# Fitting a minibinder to a Pseudonocardia core-binding domain protein

The site posed a mixed chemical problem: a helix with exposed hydrophobic side chains, bordered by arginines and ending in an acidic tail. A partner had to cover the greasy surface while accommodating the charges around it. The target was a core-binding (CB) domain-containing protein from Pseudonocardia, and the binder was an 81-residue helical minibinder.

Target sequence: MTVRPAPARPVAPAPRPPATPDVAAVLGPFVAWLASREPYEGLRRRQVRVVERFLRWAAADRGDPRTRRERFESEIGVGGTAEAQAVGSALDRLAEHRRILAIAPFLDD

Starting binder: SLAELYKKIANLAKSPSELKLGKKYLRKFYKEYIGETWPKYTEKQLKSLAKKFINKRVKNPKDRKFVIKFFSLLIEIFFMA

The predicted pose of the binder on its target:
């Protein structure tokens, strides 16, 4: 296996794009958090699958981070209203978790 | 940017006692207005509710001024994340 010849930050970083996080590093804490919020196992599994798919897609995305979720929802071409709502609900749960993590150090006792 | 907001909060709450004061009221506010039904409010709405909450509960004017600034930055972080 060959790594490309310039392994230092392999692409000249675009101005202030986030480094794409390791999907596992984001997904693991999300799964644990979701278990504390959603008692229905079937729903949890479906939402985790959507979030994992989004995170993998986002890791490869080079577009504007501000439109990232909207573009993901459009690109996966969900057919029915129920499917679109399920995707939206899962991504809402991810957004909630990220926001909680952002202020969590100030909520601890 | 998010990093700038964290820097601003670190510069605002420099002492352990200031940080402790801010956290105390933040936990009460979070439980009352944010909790598990988030986000019900826009950023502007939440800042307005925070100001009303603090004005009602924080008697000392110096502490009140500090806690208002503390909440404003944290609400911005919350919506930027």
């Amino acid at each position: 296996m060959t790594v490309r010849p310039a392994p230092a930050r392999p692409v000249a970083p675009a101005p202030r794009p986030p480094a794409t996080p390791d999907v596992a590093a984001v997904l693991g804490p999300f799964v644990a958090w979701l278990a504390s919020r959603e008692p229905y196992e079937g729903l949890r599994r479906r939402q985790v699958r959507v979030v994992e798919r989004f995170l993998r897609w986002a890791a490869a995305d080079r577009g504007d981070p501000r439109t990232r979720r909207e573009r993901f929802e459009s690109e996966i071409g969900v057919g029915g209203t129920a499917e679109a709502q399920a995707v939206g609900s899962a991504l809402d749960r991810l957004a909630e978790h990220r926001r909680i993590l952002a202020i969590a150090p100030f909520l601890d006792d | 940017s998010l990093a700038e907001l964290y820097k601003k909060i670190a510069n605002l709450a420099k002492s352990p006692s200031e940080l402790k004061l801010g956290k105390k009221y933040l936990r009460k506010f979070y439980k009352e207005y944010i909790g598990e039904t988030w986000p019900k409010y826009t950023e502007k709405q939440l800042k307005s509710l925070a100001k009303k909450f603090i004005n009602k509960r924080v008697k000392n004017p110096k502490d009140r001024k500090f806690v208002i600034k503390f909440f404003s930055l944290l609400i911005e972080i919350f919506f930027m994340a």

All structures were predicted, and every binding outcome was computed from them rather than measured.

Residues below belong to the binder unless marked as the target's. At the start, Tyr6, Ile9, Leu19, Lys23, Leu26, Phe70 and Leu74 surrounded target Phe106. Tyr30 and Phe78 lay against target Ile103, and Glu36 formed a salt bridge with target Arg37.

## Step 1

The binder bearing isoleucine in place of Lys23, alanine in place of Arg27 and valine in place of Pro39 was predicted to stick far worse than the starting design. Lys23 and Arg27, on helix 2, had hydrogen-bonded to the backbone of target Pro105 and Asp108, respectively, while Pro39 only grazed target Arg99. Neither new helix side chain could donate such bonds, and no reliable complex emerged.

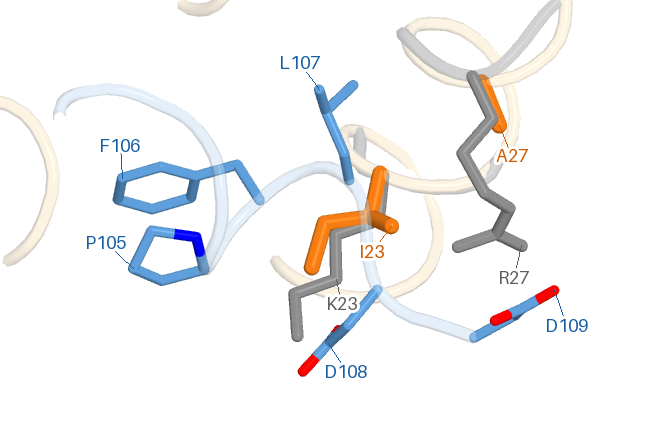
Isoleucine in place of Lys23 and alanine in place of Arg27, overlaid on the earlier pose by target Pro105 through Asp109, with old side chains gray, new ones orange and target residues blue. Dashes in these pictures mark polar contacts in a single prediction; the text counts only contacts that most of the models share.

## Step 2

Note on tryptophan in place of both Phe70 and Leu74, with glutamine in place of Phe78: predicted affinity fell sharply. On helix 4, Phe70 and Leu74 had touched target Phe106, and Phe78 had covered target Arg99 and Ile103. The variant could not be placed confidently. Crowding or lost aromatic packing could each have been responsible.

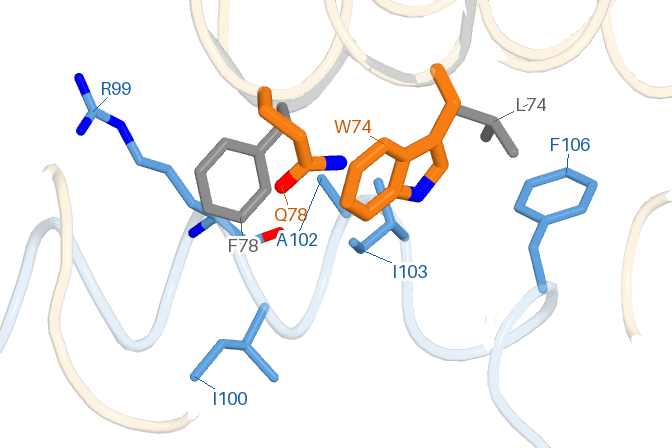
Glutamine in place of Phe78 and tryptophan in place of Leu74, overlaid on the earlier pose near target Arg99, Ile103 and Phe106.

## Step 3

The takeaway for isoleucine in place of Lys23 alone: modelled binding deteriorated greatly, leaving no trustworthy pose. Lysine had both rested against target Phe106 and bonded to the backbone of target Pro105. Helix ends expose carbonyls, which probably suited a long, amine-tipped side chain better than a branched hydrocarbon.

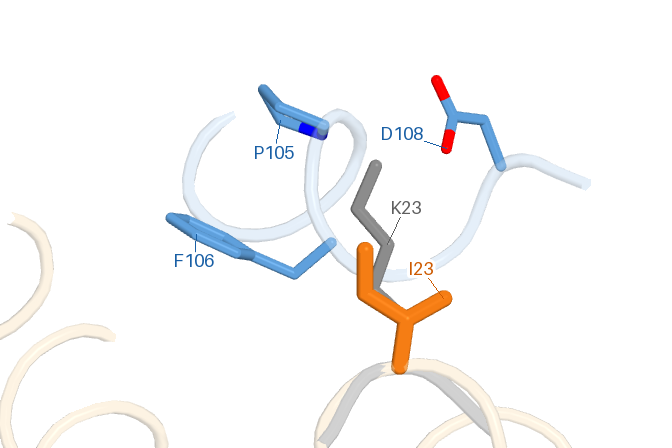
Isoleucine in place of Lys23, overlaid on the earlier pose near target Pro105, Phe106 and Asp108.

## Step 4

With tyrosine in place of Glu36, isoleucine in place of Leu74 and methionine in place of Phe79, predicted engagement of the target intensified. Loop residue 36 traded its salt bridge with target Arg37 for packing and a backbone hydrogen bond. Ile74 kept target Phe106 and added target Ile103, while Met79, like its predecessor, only brushed target Arg99. Lys23 and Phe78 gained hydrogen bonds to target Asp108 and Arg99, respectively. No swap could be credited alone, and all three entered the running best.

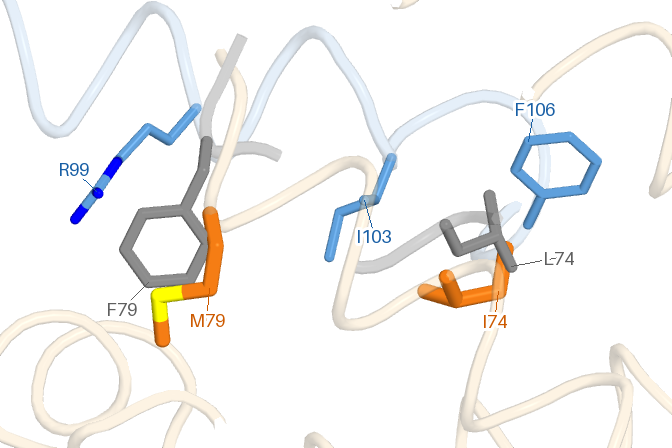
Isoleucine in place of Leu74 and methionine in place of Phe79, with target Arg99, Ile103 and Phe106.

## Step 5

Given lysine in place of Leu26, the variant was expected to fall far short of the running best. This helix 2 leucine had nestled against target Phe106 and Leu107. No dependable pose remained, plausibly because burying a charge among hydrophobic groups is costly.

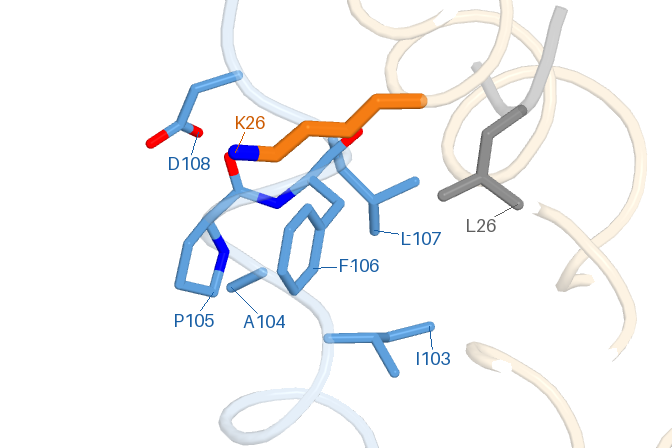
Lysine in place of Leu26, overlaid on the earlier pose by target Ile103 through Asp108.

## Step 6

The binder bearing leucine in place of Lys23, asparagine in place of Pro39 and glutamate in place of Phe78 was predicted to stick far worse than the running best. Lys23 had bonded to the target backbone, Pro39 had touched target Glu96, and Phe78 had covered target Arg99, Ile100 and Ile103. The new pose was uncertain and the causes inseparable, though the missing amine echoed step 3.

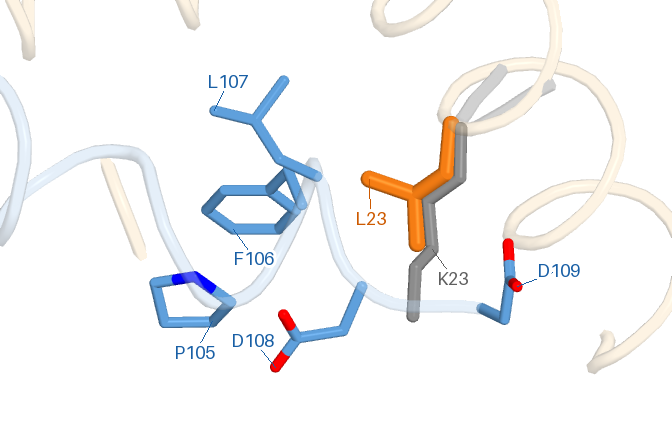
Leucine in place of Lys23, overlaid on the earlier pose by target Pro105 through Asp109.

## Step 7

Note on leucine in place of Lys23, tryptophan in place of Tyr30 and lysine in place of Phe70: computed affinity weakened severely, with no convincing complex. Together the swaps removed a hydrogen-bond donor, enlarged the ring that had met target Leu107 and put a charge where a ring had met target Phe106. Any of these might have hurt.

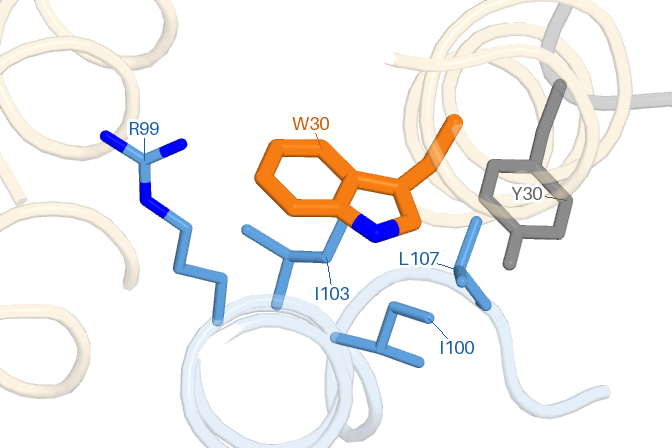
Tryptophan in place of Tyr30, overlaid on the earlier pose near target Ile100, Ile103 and Leu107.

## Step 8

The takeaway for tyrosine in place of Phe78: predicted binding held about steady. The ring still lay against target Arg99 and Ile103, and its backbone hydrogen bond survived, although contact with target Ile100 lapsed. The hydroxyl seemed tolerated but unproductive, and Phe78 stayed.

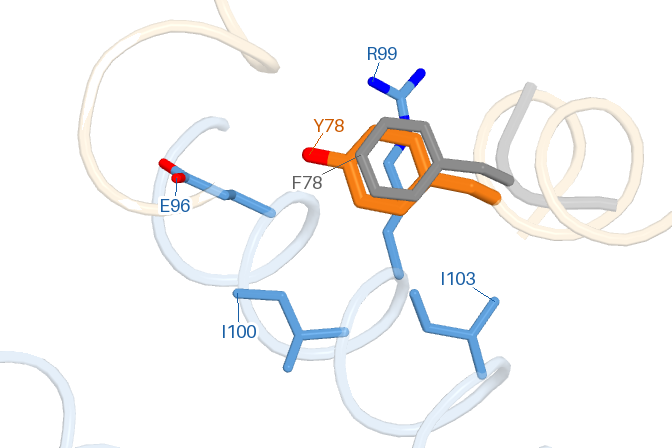
Tyrosine in place of Phe78, with target Glu96, Arg99, Ile100 and Ile103.

## Step 9

With tryptophan in place of Tyr36, modelled engagement persisted essentially unchanged. Tyrosine had packed against and backbone-bonded to target Arg37, whereas tryptophan scarcely reached it. Lys23 meanwhile gained packing with target Asp108. The exact ring in this loop appeared to matter little, and Tyr36 was kept.

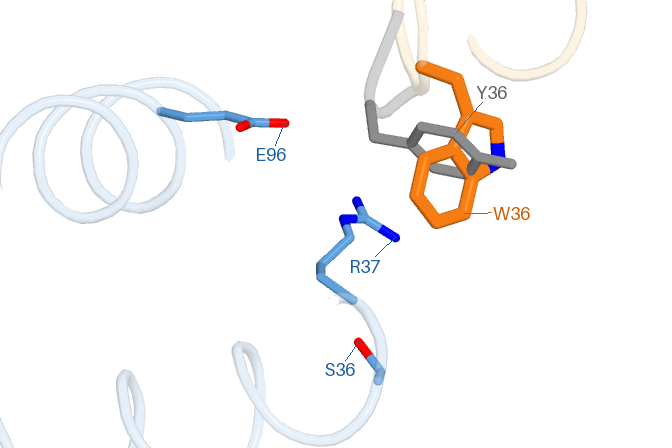
Tryptophan in place of Tyr36, with target Ser36, Arg37 and Glu96.

## Step 10

Given glutamate in place of Gly35, the variant was expected to surpass the running best, and the swap was carried forward. Glycine had made no lasting target contact, but Glu35 bonded through its backbone to target Arg37. A less flexible loop or general charge attraction may have helped, although no salt bridge appeared.

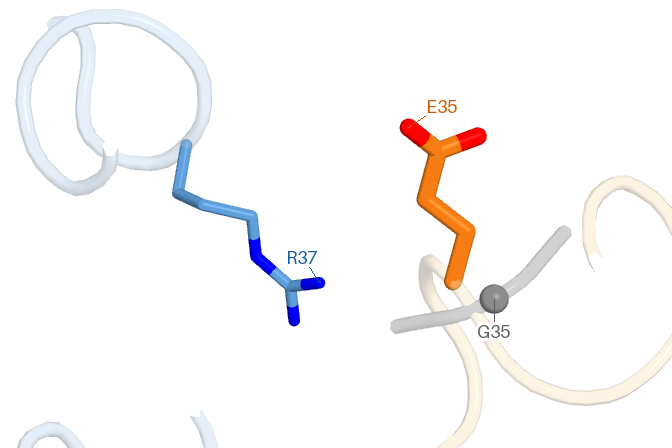
Glutamate in place of Gly35, with target Arg37.

## Step 11

The binder bearing valine in place of Leu26 was predicted to stick worse than the running best. Valine hardly reached target Phe106 and Leu107, where leucine had packed. Phe70 also lost target Phe106, and Phe78 lost target Ile100. Position 26 apparently needed reach as well as hydrophobicity.

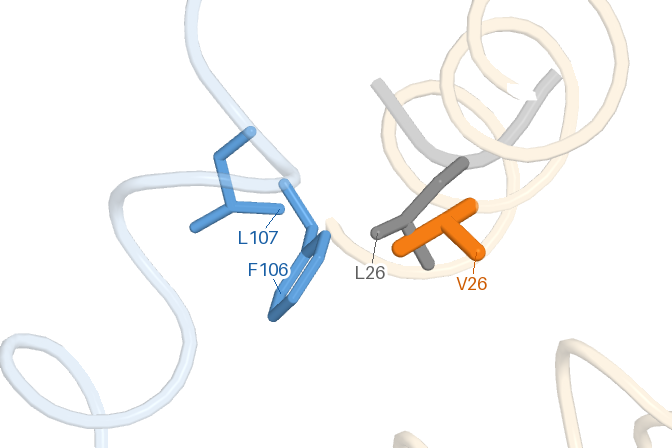
Valine in place of Leu26, with target Phe106 and Leu107.

## Step 12

Note on tryptophan in place of Ile9: predicted affinity dropped steeply. Isoleucine had met target Phe106 from helix 1, and the variant had no credible pose. The indole was probably too bulky for that space.

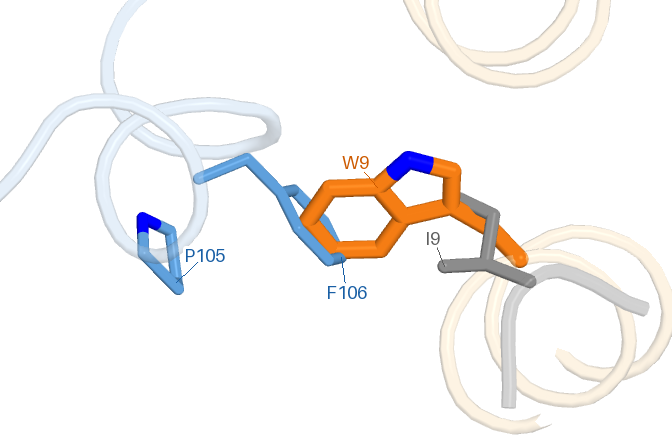
Tryptophan in place of Ile9, overlaid on the earlier pose near target Pro105 and Phe106.

## Step 13

The takeaway for lysine in place of Ile9, arginine in place of Lys23 and valine in place of Ile77: computed binding deteriorated greatly, and the pose became unreliable. A charge had replaced a hydrophobic neighbor of target Phe106, and the side chain against target Ala102 and Ile103 had shrunk. Arginine could in principle still bond to the target backbone, but its own effect was not isolated.

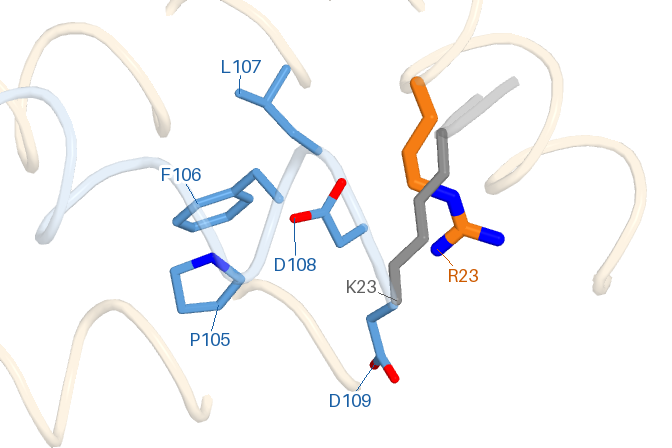
Arginine in place of Lys23, with target Pro105 through Asp109.

## Step 14

With tryptophan in place of Ala81, predicted engagement waned dramatically. The terminal alanine had touched and backbone-bonded to target Arg99. Tryptophan spread across target Ala95, Arg98 and Arg99 but gave up that bond, while Tyr30, Tyr36 and Trp38 lost packing with target Ile100, Arg37 and Glu96, respectively. The larger local footprint seemed to disturb the wider fit.

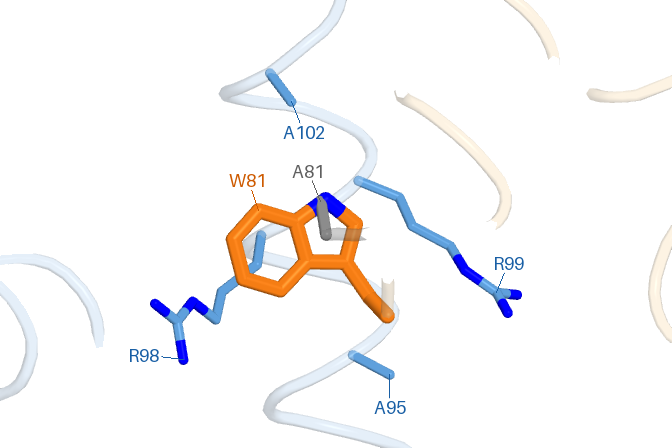
Tryptophan in place of Ala81, with the old binder overlaid on the new pose near target Ala95, Arg98 and Arg99.

## Step 15

Given methionine in place of Phe78, the variant was expected to fall short of the running best. Methionine kept target Ile103 but lost target Arg99 and Ile100, and Met79's backbone bond to target Arg99 vanished. Alongside step 8, this suggested that a broad ring spanned the patch better than a flexible chain.

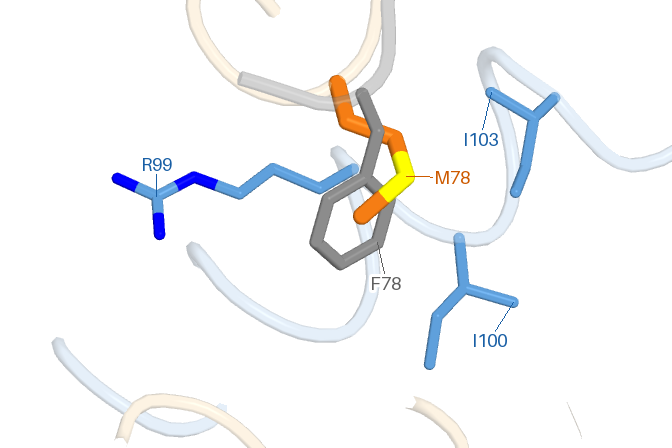
Methionine in place of Phe78, with target Arg99, Ile100 and Ile103.

## Step 16

The binder bearing tyrosine in place of Leu26 was predicted to stick better, and it became the running best. Residue 26 kept target Leu107 and shifted from target Phe106 to target Ile103. Leu19 and Phe70 lost target Phe106, and Tyr30 lost target Ile100, so the contacts alone did not explain the gain. A large, uncharged ring may have filled the space better, consistent with steps 5 and 11.

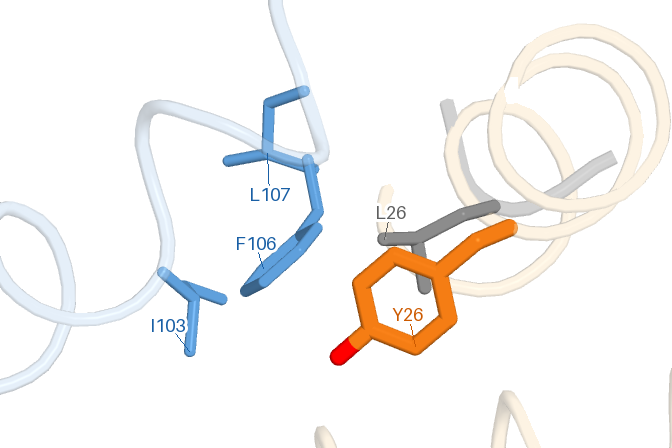
Tyrosine in place of Leu26, with target Ile103, Phe106 and Leu107.

## Step 17

Note on isoleucine in place of Phe71: modelled affinity weakened sharply. Neither residue at this helix 4 position made sustained target contact. Yet Phe78 and Met79 lost their backbone bonds to target Arg99, while Tyr26 picked up target Phe106. Phe71 may have supported the helix from within the binder.

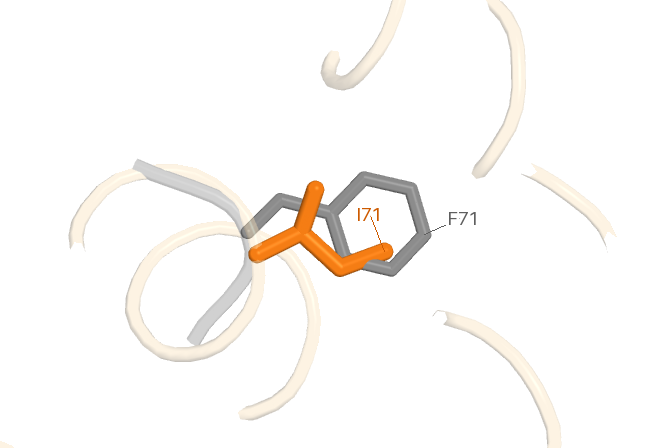
Isoleucine in place of Phe71, with no target residue near enough to draw.

## Step 18

The takeaway for valine in place of Ala13, phenylalanine in place of Tyr30 and isoleucine in place of Phe71: predicted binding deteriorated greatly. Loop position 13 and position 71 lacked steady target contacts before and after. Phe30 kept target Ile103 and Leu107 and added target Ile100, but Lys23 lost its bond to the backbone of target Asp108. Ile71 had been damaging alone, so the other swaps could not be judged.

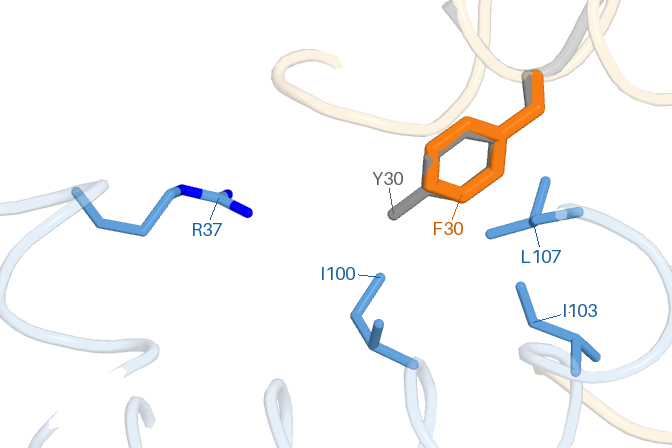
Phenylalanine in place of Tyr30, with target Arg37, Ile100, Ile103 and Leu107.

## Step 19

With phenylalanine in place of Trp38, leucine in place of Phe78 and phenylalanine in place of Met79, computed engagement waned steeply. Loop residue 38 added target Ile100 and a backbone bond to target Arg37. However, Leu78 lost target Ile100, and positions 78 and 79 lost their bonds to target Arg99. Helix 2 contacts also rearranged, costing Lys23 its bond to target Pro105 and its salt bridge with target Asp108. Losing the ring at 78 was a plausible contributor.

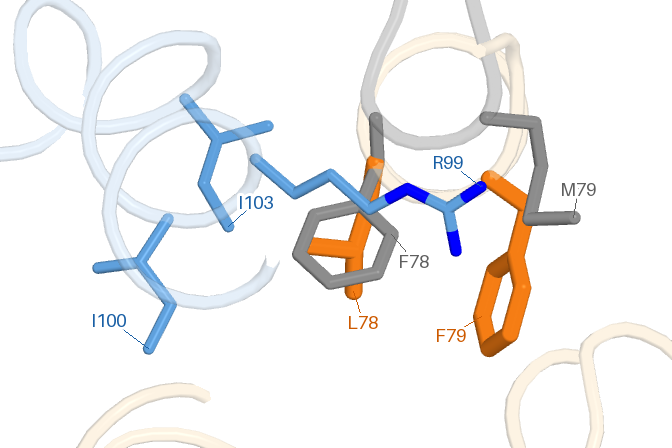
Leucine in place of Phe78 and phenylalanine in place of Met79, with target Arg99, Ile100 and Ile103.

## The overall best

The step 16 design ranked highest and was predicted to bind far better than the start. It carried the swaps to Tyr26, Glu35, Tyr36, Ile74 and Met79, and its interface was modelled with confidence.

Final binder: SLAELYKKIANLAKSPSELKLGKKYYRKFYKEYIEYTWPKYTEKQLKSLAKKFINKRVKNPKDRKFVIKFFSLIIEIFMMA

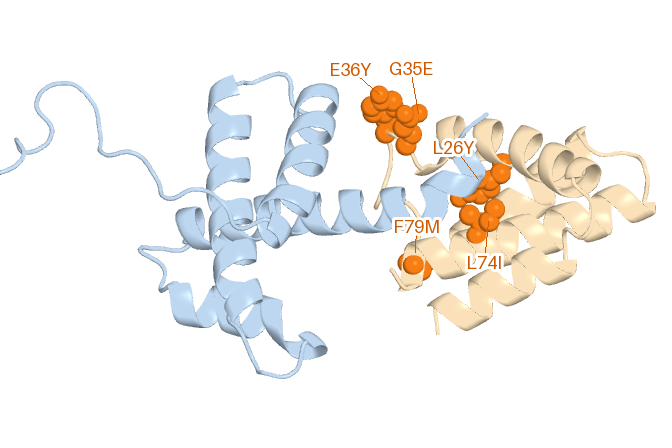
The final complex, with the target pale blue, the binder pale orange and side chains that differ from the start as orange spheres.

## What this target wanted

The predictions favored fitted hydrophobic cover over target Ile103, Phe106 and Leu107, supplied by Tyr6, Ile9, Tyr26, Tyr30, Ile74, Ile77 and Phe78. Position 26 did best with a large, uncharged side chain, and position 78 with an aromatic ring.

At the edges, they favored long hydrogen-bond donors facing the target's helix end and tail, with the clearest evidence for Lys23 and only indirect evidence for Arg27. Backbone bonds tied Glu35 to target Arg37, and Phe78 and Met79 to target Arg99.

They disfavored charge or a short side chain at 26, loss of the amine at 23, tryptophan's bulk at 9 or 81, and loss of the ring at 71, even though that residue made no steady contact with the target.